Side-chain replacements in a nanobody designed against a DUF6915 domain

The target was a DUF6915 domain-containing protein from Solidesulfovibrio.

Target sequence: MASFEQHCQETQNILGKRYEAVHKWLDEFFLVPPYGTRHRRLRHHEAGIREVERLFGLEAAKAARIHILMDLRMEGWRDGDPFPCDEAHFVDLGLW

Starting nanobody, numbered sequentially rather than by an antibody scheme: QVQLVESGGGSVQAGGSLRLSCAASGNTSEINMMGWFRQAPGKEREGVAALFTADGFAYYADSVKGRFTVSLDNAKNTVYLQMNSLKPEDTALYYCAADVEGSRFRRGGSLGFAYWGQGTQVTVSA

Computed backbone of the complex, before any changes:
Amino acid sequence: MASFEQHCQETQNILGKRYEAVHKWLDEFFLVPPYGTRHRRLRHHEAGIREVERLFGLEAAKAARIHILMDLRMEGWRDGDPFPCDEAHFVDLGLW
Amino acid sequence: QVQLVESGGGSVQAGGSLRLSCAASGNTSEINMMGWFRQAPGKEREGVAALFTADGFAYYADSVKGRFTVSLDNAKNTVYLQMNSLKPEDTALYYCAADVEGSRFRRGGSLGFAYWGQGTQVTVSA
């Protein structure tokens, strides 16, 4: 996964804003028991992006997708690989 | 492959300090993040602190914020955990862990890290 600052810089570069609240929300459970570093299964998927849209709006949902893609690419995800749609699918793909 | 070796554990009275070290060896260029976890008897292993190797950004569990500091010596591939104002509830077996890039096919241990040390005991007496 990328750090908070890396995510903020990525969305600043692409969207013109840092979207700090979005990045904090997506990673809220990092190190929180029982999840630890396996927190991404909770929010890093299409269902999580829809929740960001509901909570923070349509442009924030774009920031959420950028955040999730950055983390996925760091784990070896490439264009053509399936994007996780929900927690169950995230786990089935072997993603973290 | 990466090997992690912890050191610096021991016994101390409440209010004291300890510094843990974790030396990484082997194929260390793949390490994206290093962290500290702990497990007390009868409890689940929990994250304590983690540090990203690219930019030094650090995360802390709420229970240790302001008391513990994680740091990295990149030249030695060694992560440190400075533990100050220790409390009896900090008593646990402390583990070093490393997460590596491109590990989506490698399901690391129970907490998603690919490599784990054997642990070092920290005991804090009242």

All structures, and all gains, losses and ties described here, were computed rather than measured.

The first candidate carried F52L in CDR2, where phenylalanine had packed against target Met1, Ala2 and Ser3. It was predicted to bind worse than the starting sequence. The model could not place it reliably, which suggested that the target's N-terminus needed the broad aromatic ring to rest on.

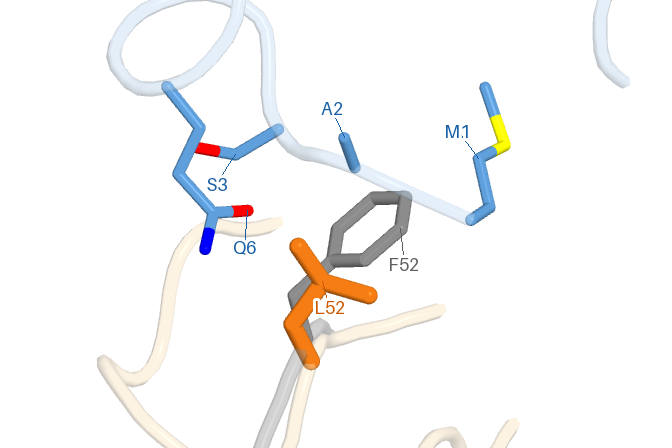
F52L near target Met1, Ala2, Ser3 and Gln6, with the old side chain in gray, the new one in orange and target residues in blue. Throughout, dashed lines are the polar contacts of just the one model drawn; some don't hold up in repeat predictions, and the text doesn't count them.

N32L replaced a CDR1 asparagine that hydrogen-bonded to the backbone of target Met1. Predicted binding was essentially unchanged, and Asn32 stayed. Leucine packed against target Met74 instead, apparently trading a polar contact for a hydrophobic one of similar value.

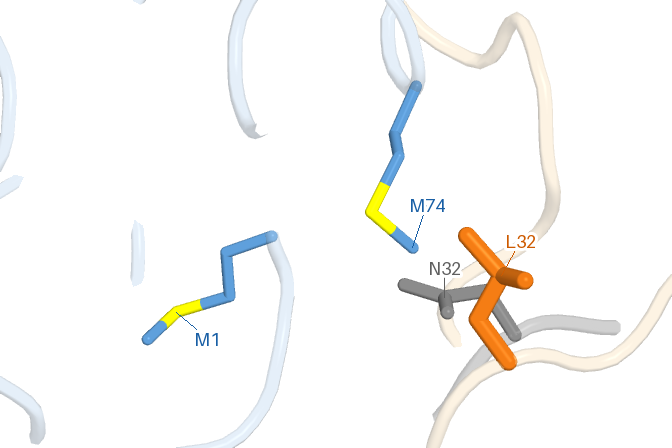
N32L with target Met1 and Met74.

In CDR2, D55S shortened an aspartate that hydrogen-bonded to target Ser3. This candidate was less likely to bind, by the model, and had no dependable pose. Serine can also form hydrogen bonds, but probably lacked the reach or charge needed here.

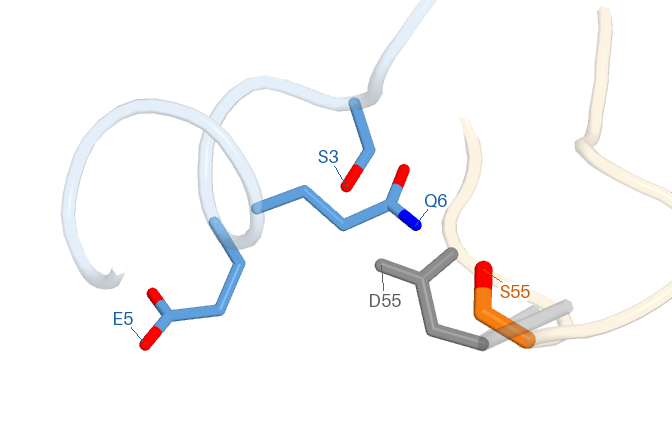
D55S with target Ser3, Glu5 and Gln6.

Y59L/L111H altered two loops. In CDR2, Tyr59 had hydrogen-bonded to the backbone of target Phe4 and packed on Phe30, while in CDR3 the backbone of Leu111 had bonded to target Thr37. The pair was predicted to destabilize the complex, and its binding mode was uncertain. Leucine lacks tyrosine's hydroxyl and histidine is more polar than leucine, so either replacement could have been responsible.

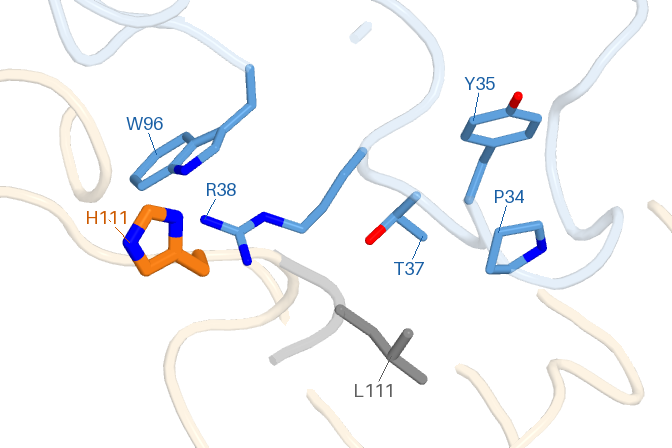
L111H, overlaid on the earlier pose, with target Pro34, Tyr35, Thr37, Arg38 and Trp96.

F52L/R106M again removed the ring lying against the target's N-terminus, along with a CDR3 arginine that had no persistent target contact. Predicted binding was far worse, and no reliable pose emerged. The drop exceeded that for F52L alone, so methionine may have added a penalty.

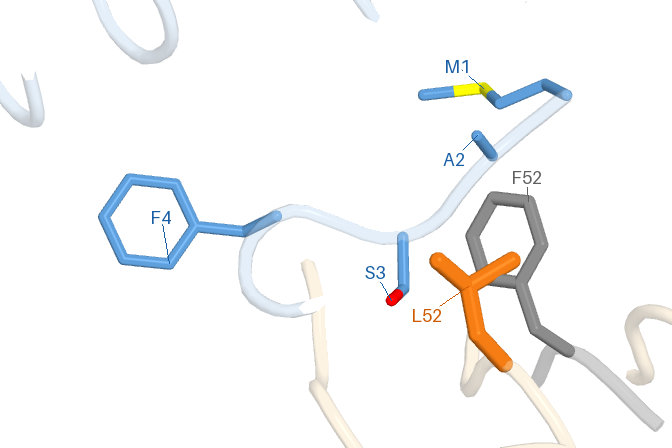
F52L with target Met1, Ala2, Ser3 and Phe4.

F57Y added a hydroxyl to a CDR2 ring that packed on target Ser3 and Phe4. The candidate was predicted to bind better and became the parent sequence. Tyr57 kept that packing and also reached target Glu5, although binder Arg104 lost contact with target Leu95. A ring with a polar edge plausibly suited this partly polar surface.

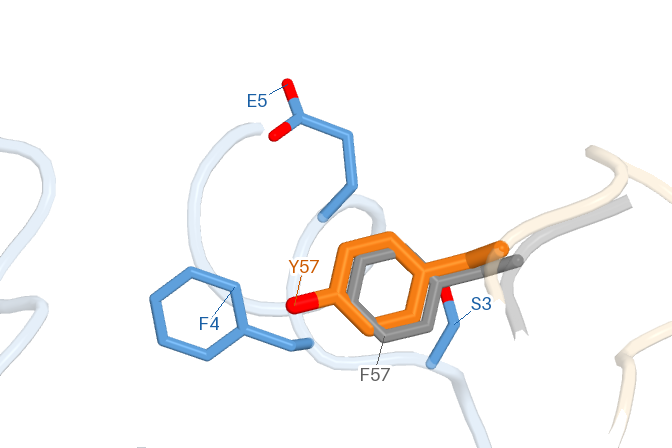
F57Y with target Ser3, Phe4 and Glu5.

E101P replaced a CDR3 glutamate that lay against target Met74. It was predicted to stabilize the complex and was carried forward. Proline preserved the packing, and the backbone of binder Gly102 gained a hydrogen bond to target Glu75. Stiffening the loop and removing a negative charge near Glu75 may both have helped.

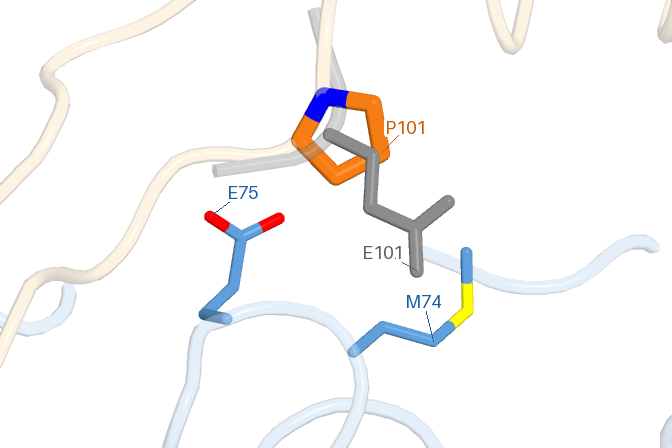
E101P with target Met74 and Glu75.

R106K exchanged the CDR3 arginine without a steady partner for another basic residue. By the model, this candidate was more likely to bind, and it became the parent sequence. Lys106 formed a salt bridge with target Glu75 and a backbone hydrogen bond to target Arg38. Binder Arg107 also bonded to Arg38, Leu111 gained a backbone-to-backbone bond with target Thr37, and Met33 reached target Met1, while binder Phe105 left target Gly76. The slimmer lysine seemed to put its charge where the loop could settle around it.

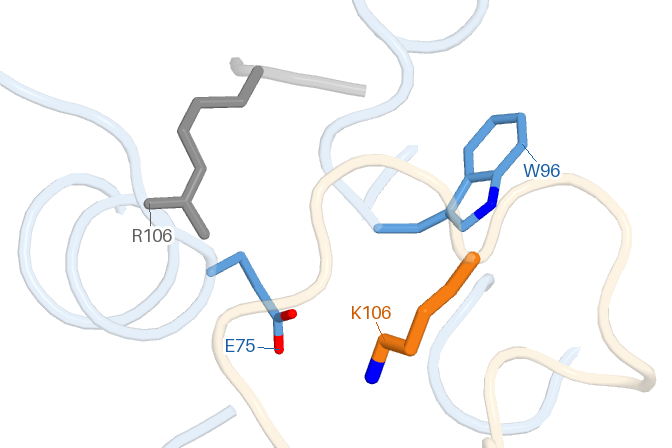
R106K, with the old binder overlaid on the new pose, near target Glu75 and Trp96.

G109R added a long, basic side chain at a CDR3 glycine whose backbone bonded to target Arg38. The model rated this candidate less likely to bind than the parent sequence. That bond survived and binder Ala50 gained packing on target Leu31, but the contacts of binder Arg107 with Arg38 and binder Met33 with Met1 disappeared. Added bulk or positive charge beside the target's arginine may have displaced the loop.

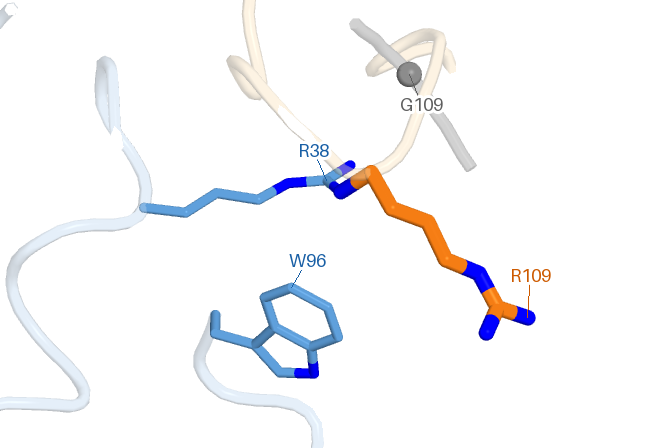
G109R, with the old binder overlaid on the new pose, near target Arg38 and Trp96.

L111I substituted an isomer for the leucine that now packed on target Pro34 and Tyr35 and bonded through its backbone to Thr37. The candidate was predicted to bind far worse. Ile111 lost the packing and the backbone-to-backbone bond, though it still hydrogen-bonded to Thr37, and binder Met33, Pro101 and Arg107 also lost contacts. Branching next to the backbone probably prevented a close fit against this target loop.

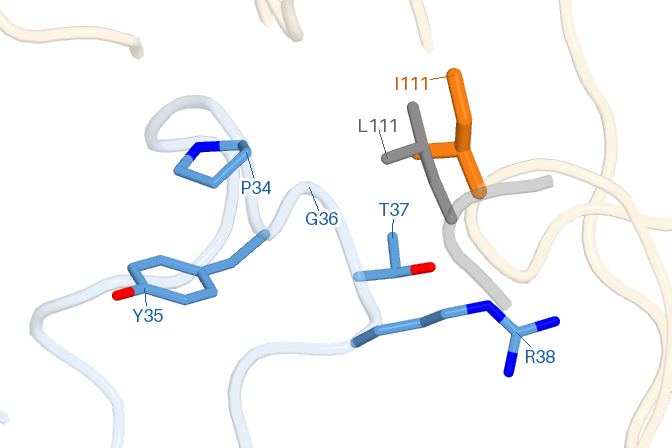
L111I with target Pro34, Tyr35, Gly36, Thr37 and Arg38.

R104Y replaced a CDR3 arginine that by then only grazed target Glu75. The replacement was predicted to destabilize the complex. Tyr104 nevertheless formed a backbone bond with Glu75 and packed on target Gly76, Trp77, Asp81 and Leu95, while binder Arg107 lost its bond to target Arg38. The extra packing may not have compensated for that loss or for removing a positive charge near acidic residues.

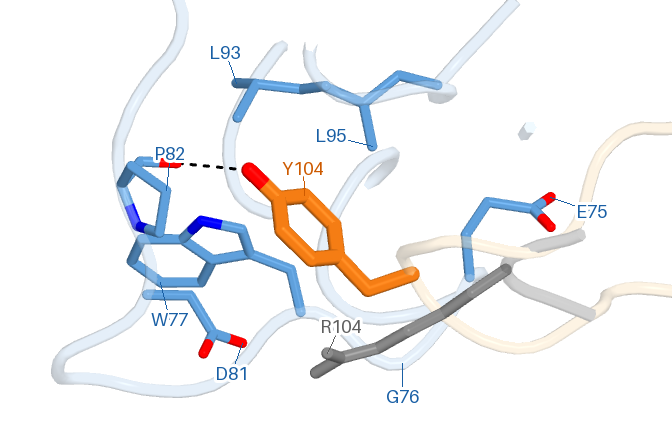
R104Y with target Glu75, Gly76, Trp77, Asp81 and Leu95.

P101E restored glutamate in place of the proline resting on target Met74. Predicted binding was worse. The packing remained, but binder Gly102 lost its bond to target Glu75, mirroring the earlier result and supporting a role for proline in positioning the neighboring backbone.

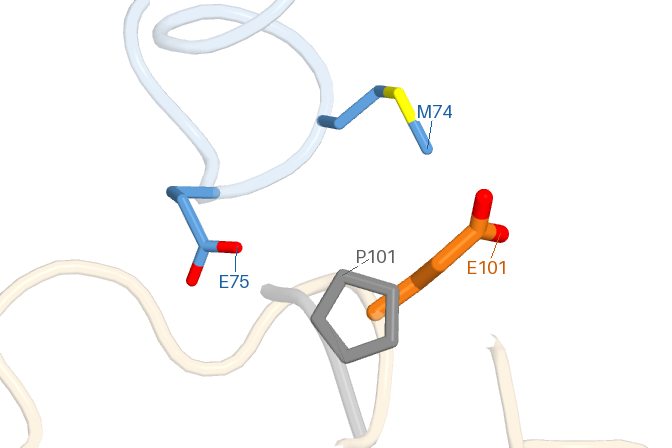
P101E with target Met74 and Glu75.

R104S/L111F changed both the arginine brushing target Glu75 and the leucine lying along target Pro34, Tyr35 and Thr37. This candidate was less likely to bind, by the model. Ser104 still skimmed Glu75, and Phe111 kept leucine's contacts while adding target Gly36. The contacts did not explain the decline, although loss of the charge at position 104 was a possible cause shared with R104Y.

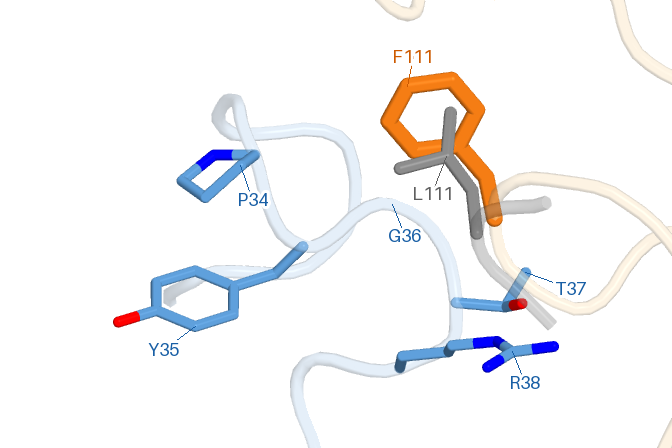
L111F with target Pro34, Tyr35, Gly36, Thr37 and Arg38.

M33I/G109D replaced a CDR1 methionine that packed on target Met1 and Phe30, and the glycine bonded to target Arg38. The pair was predicted to stabilize the complex and entered the parent sequence. Ile33 packed only on Met1, binder Phe52 gained contact with Phe30, and Asp109 touched Arg38 only lightly. A negative charge may have suited that neighborhood better than the arginine tried earlier, but neither replacement was tested alone.

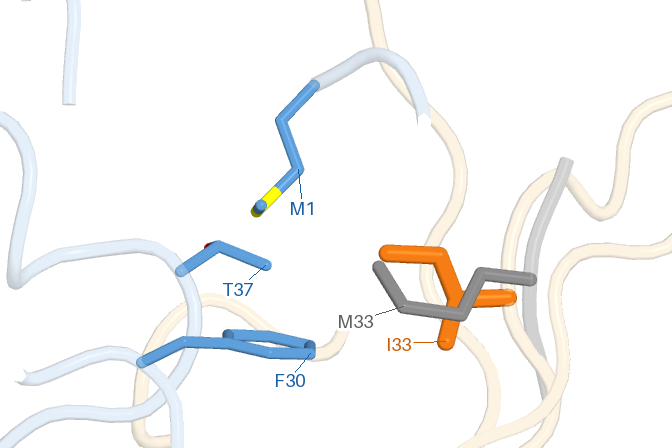
M33I with target Met1, Phe30 and Thr37.

F52L/D55S/Y57W altered the CDR2 residues that together covered target Met1 through Phe4 and Phe30, including the aspartate bonded to Ser3. Binding was predicted to be far worse, and the model found no convincing arrangement. F52L and D55S had each been unfavorable alone, so the result said little about tryptophan.

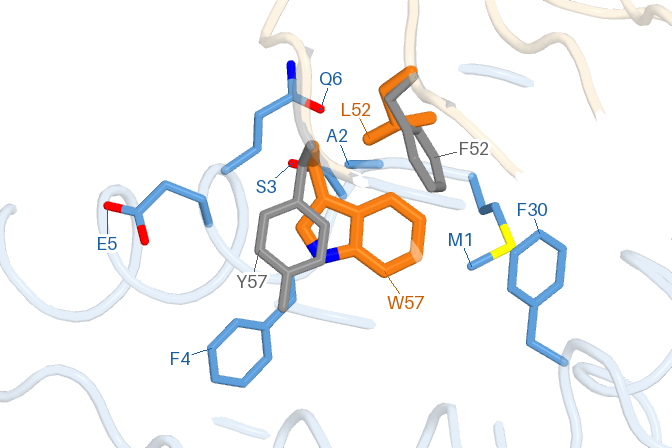
Y57W and F52L, overlaid on the earlier pose, with target Met1 through Gln6 and Phe30.

S110P replaced a CDR3 serine in marginal contact with target Arg38. It left predicted binding about the same and was not adopted. The backbone of Pro110 hydrogen-bonded to Arg38, so the loop appeared to tolerate a rigid residue without clear benefit.

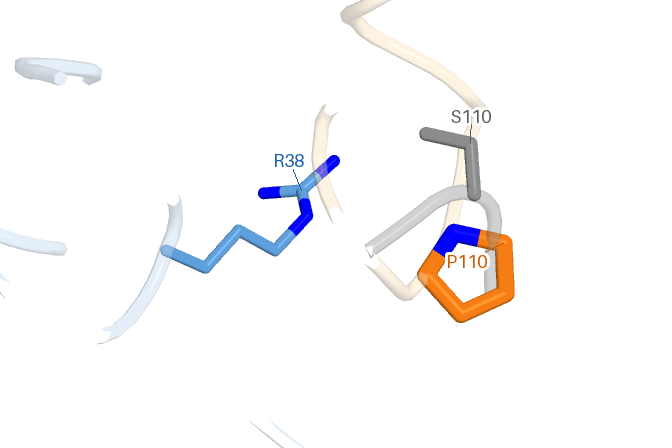
S110P with target Arg38.

D55S was then applied alone to the current parent sequence, where Asp55 still bonded to target Ser3. The candidate was far less likely to bind, by the model, and again could not be positioned with confidence. The gains elsewhere had apparently not made this aspartate dispensable.

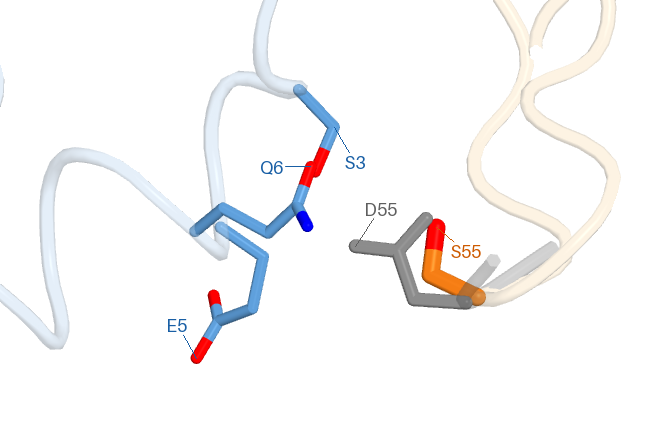
D55S with target Ser3, Glu5 and Gln6.

T53V/G108D/S110P changed a CDR2 threonine with no lasting target contact, a CDR3 glycine whose backbone bonded to target Arg38, and the serine grazing that arginine. The candidate was predicted to bind better and became the parent sequence. Val53 likewise made no steady contact, Asp108 lightly touched Arg38, and Pro110 brushed target Pro34, Tyr35 and Arg38. Since S110P alone had been neutral, the gain probably required at least one of the other replacements. Negative charge near Arg38 may have contributed, but these sparse contacts did not establish a cause.

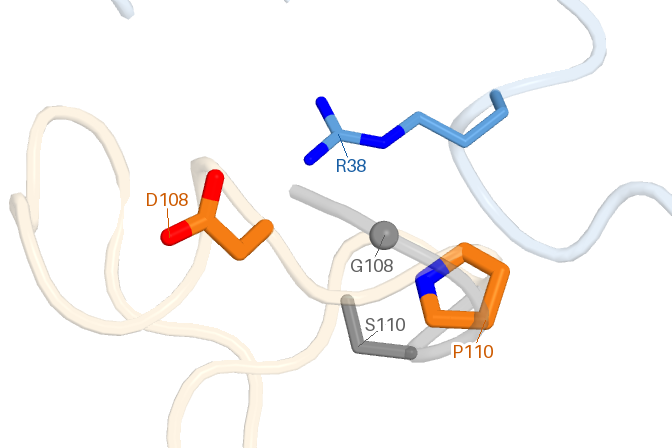
S110P and G108D with target Arg38.

Y57W enlarged the ring that packed on target Ser3 and Phe4. Predicted binding was comparable to that of the parent sequence, which was retained. Trp57 kept both contacts and extended to target Glu5, suggesting that there was room for a larger ring but that reaching Glu5 was not in itself an advantage.

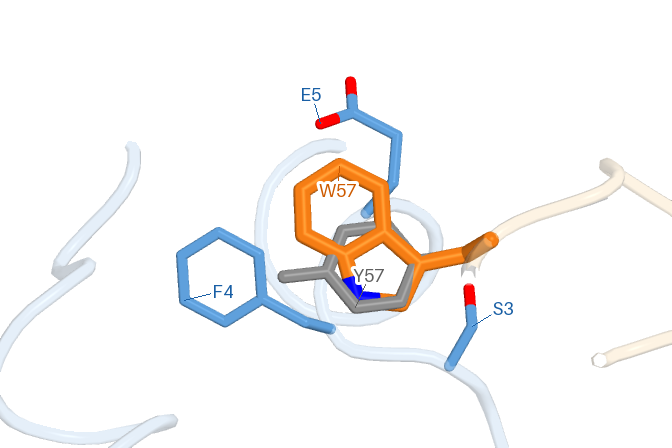
Y57W with target Ser3, Phe4 and Glu5.

The best design overall carried M33I/T53V/F57Y/E101P/R106K/G108D/G109D/S110P. It was predicted to bind far better than the starting nanobody, with a confidently modelled interface.

Final sequence: QVQLVESGGGSVQAGGSLRLSCAASGNTSEINIMGWFRQAPGKEREGVAALFVADGYAYYADSVKGRFTVSLDNAKNTVYLQMNSLKPEDTALYYCAADVPGSRFKRDDPLGFAYWGQGTQVTVSA

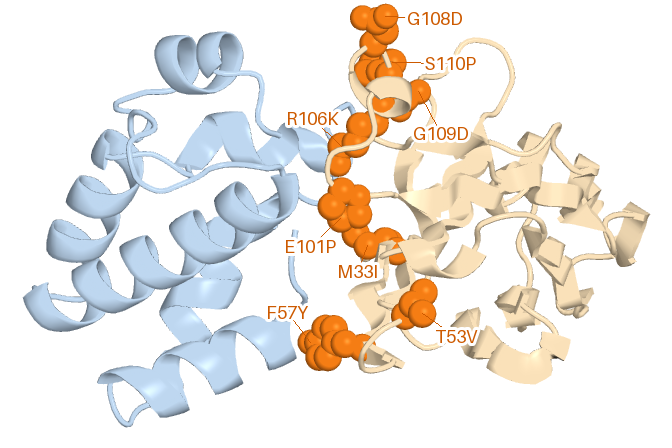
The whole final complex, with the target in pale blue, the binder in pale orange and side chains that differ from the start as orange spheres.

Against the target's N-terminus and Phe30, the predictions favored an aromatic CDR2 surface with specific polar partners. Binder Phe52 covered Met1 through Ser3 and Phe30, Asp55 bonded to Ser3, and tyrosine or tryptophan at position 57 packed on Ser3 and Phe4. Binder Tyr59 bonded to the Phe4 backbone, although its contribution was never isolated.

In CDR3, the predictions favored Pro101 against target Met74, Lys106 paired with target Glu75, and retention of Arg104. Binder Leu111 fitted along target Tyr35 through Thr37, and the preceding loop held target Arg38 through backbone hydrogen bonds. Aspartates at binder positions 108 and 109 were favored only in combination with other replacements. The choices the model disfavored were leucine at 52, serine at 55, glutamate at 101, tyrosine at 104, arginine at 109 and especially isoleucine at 111.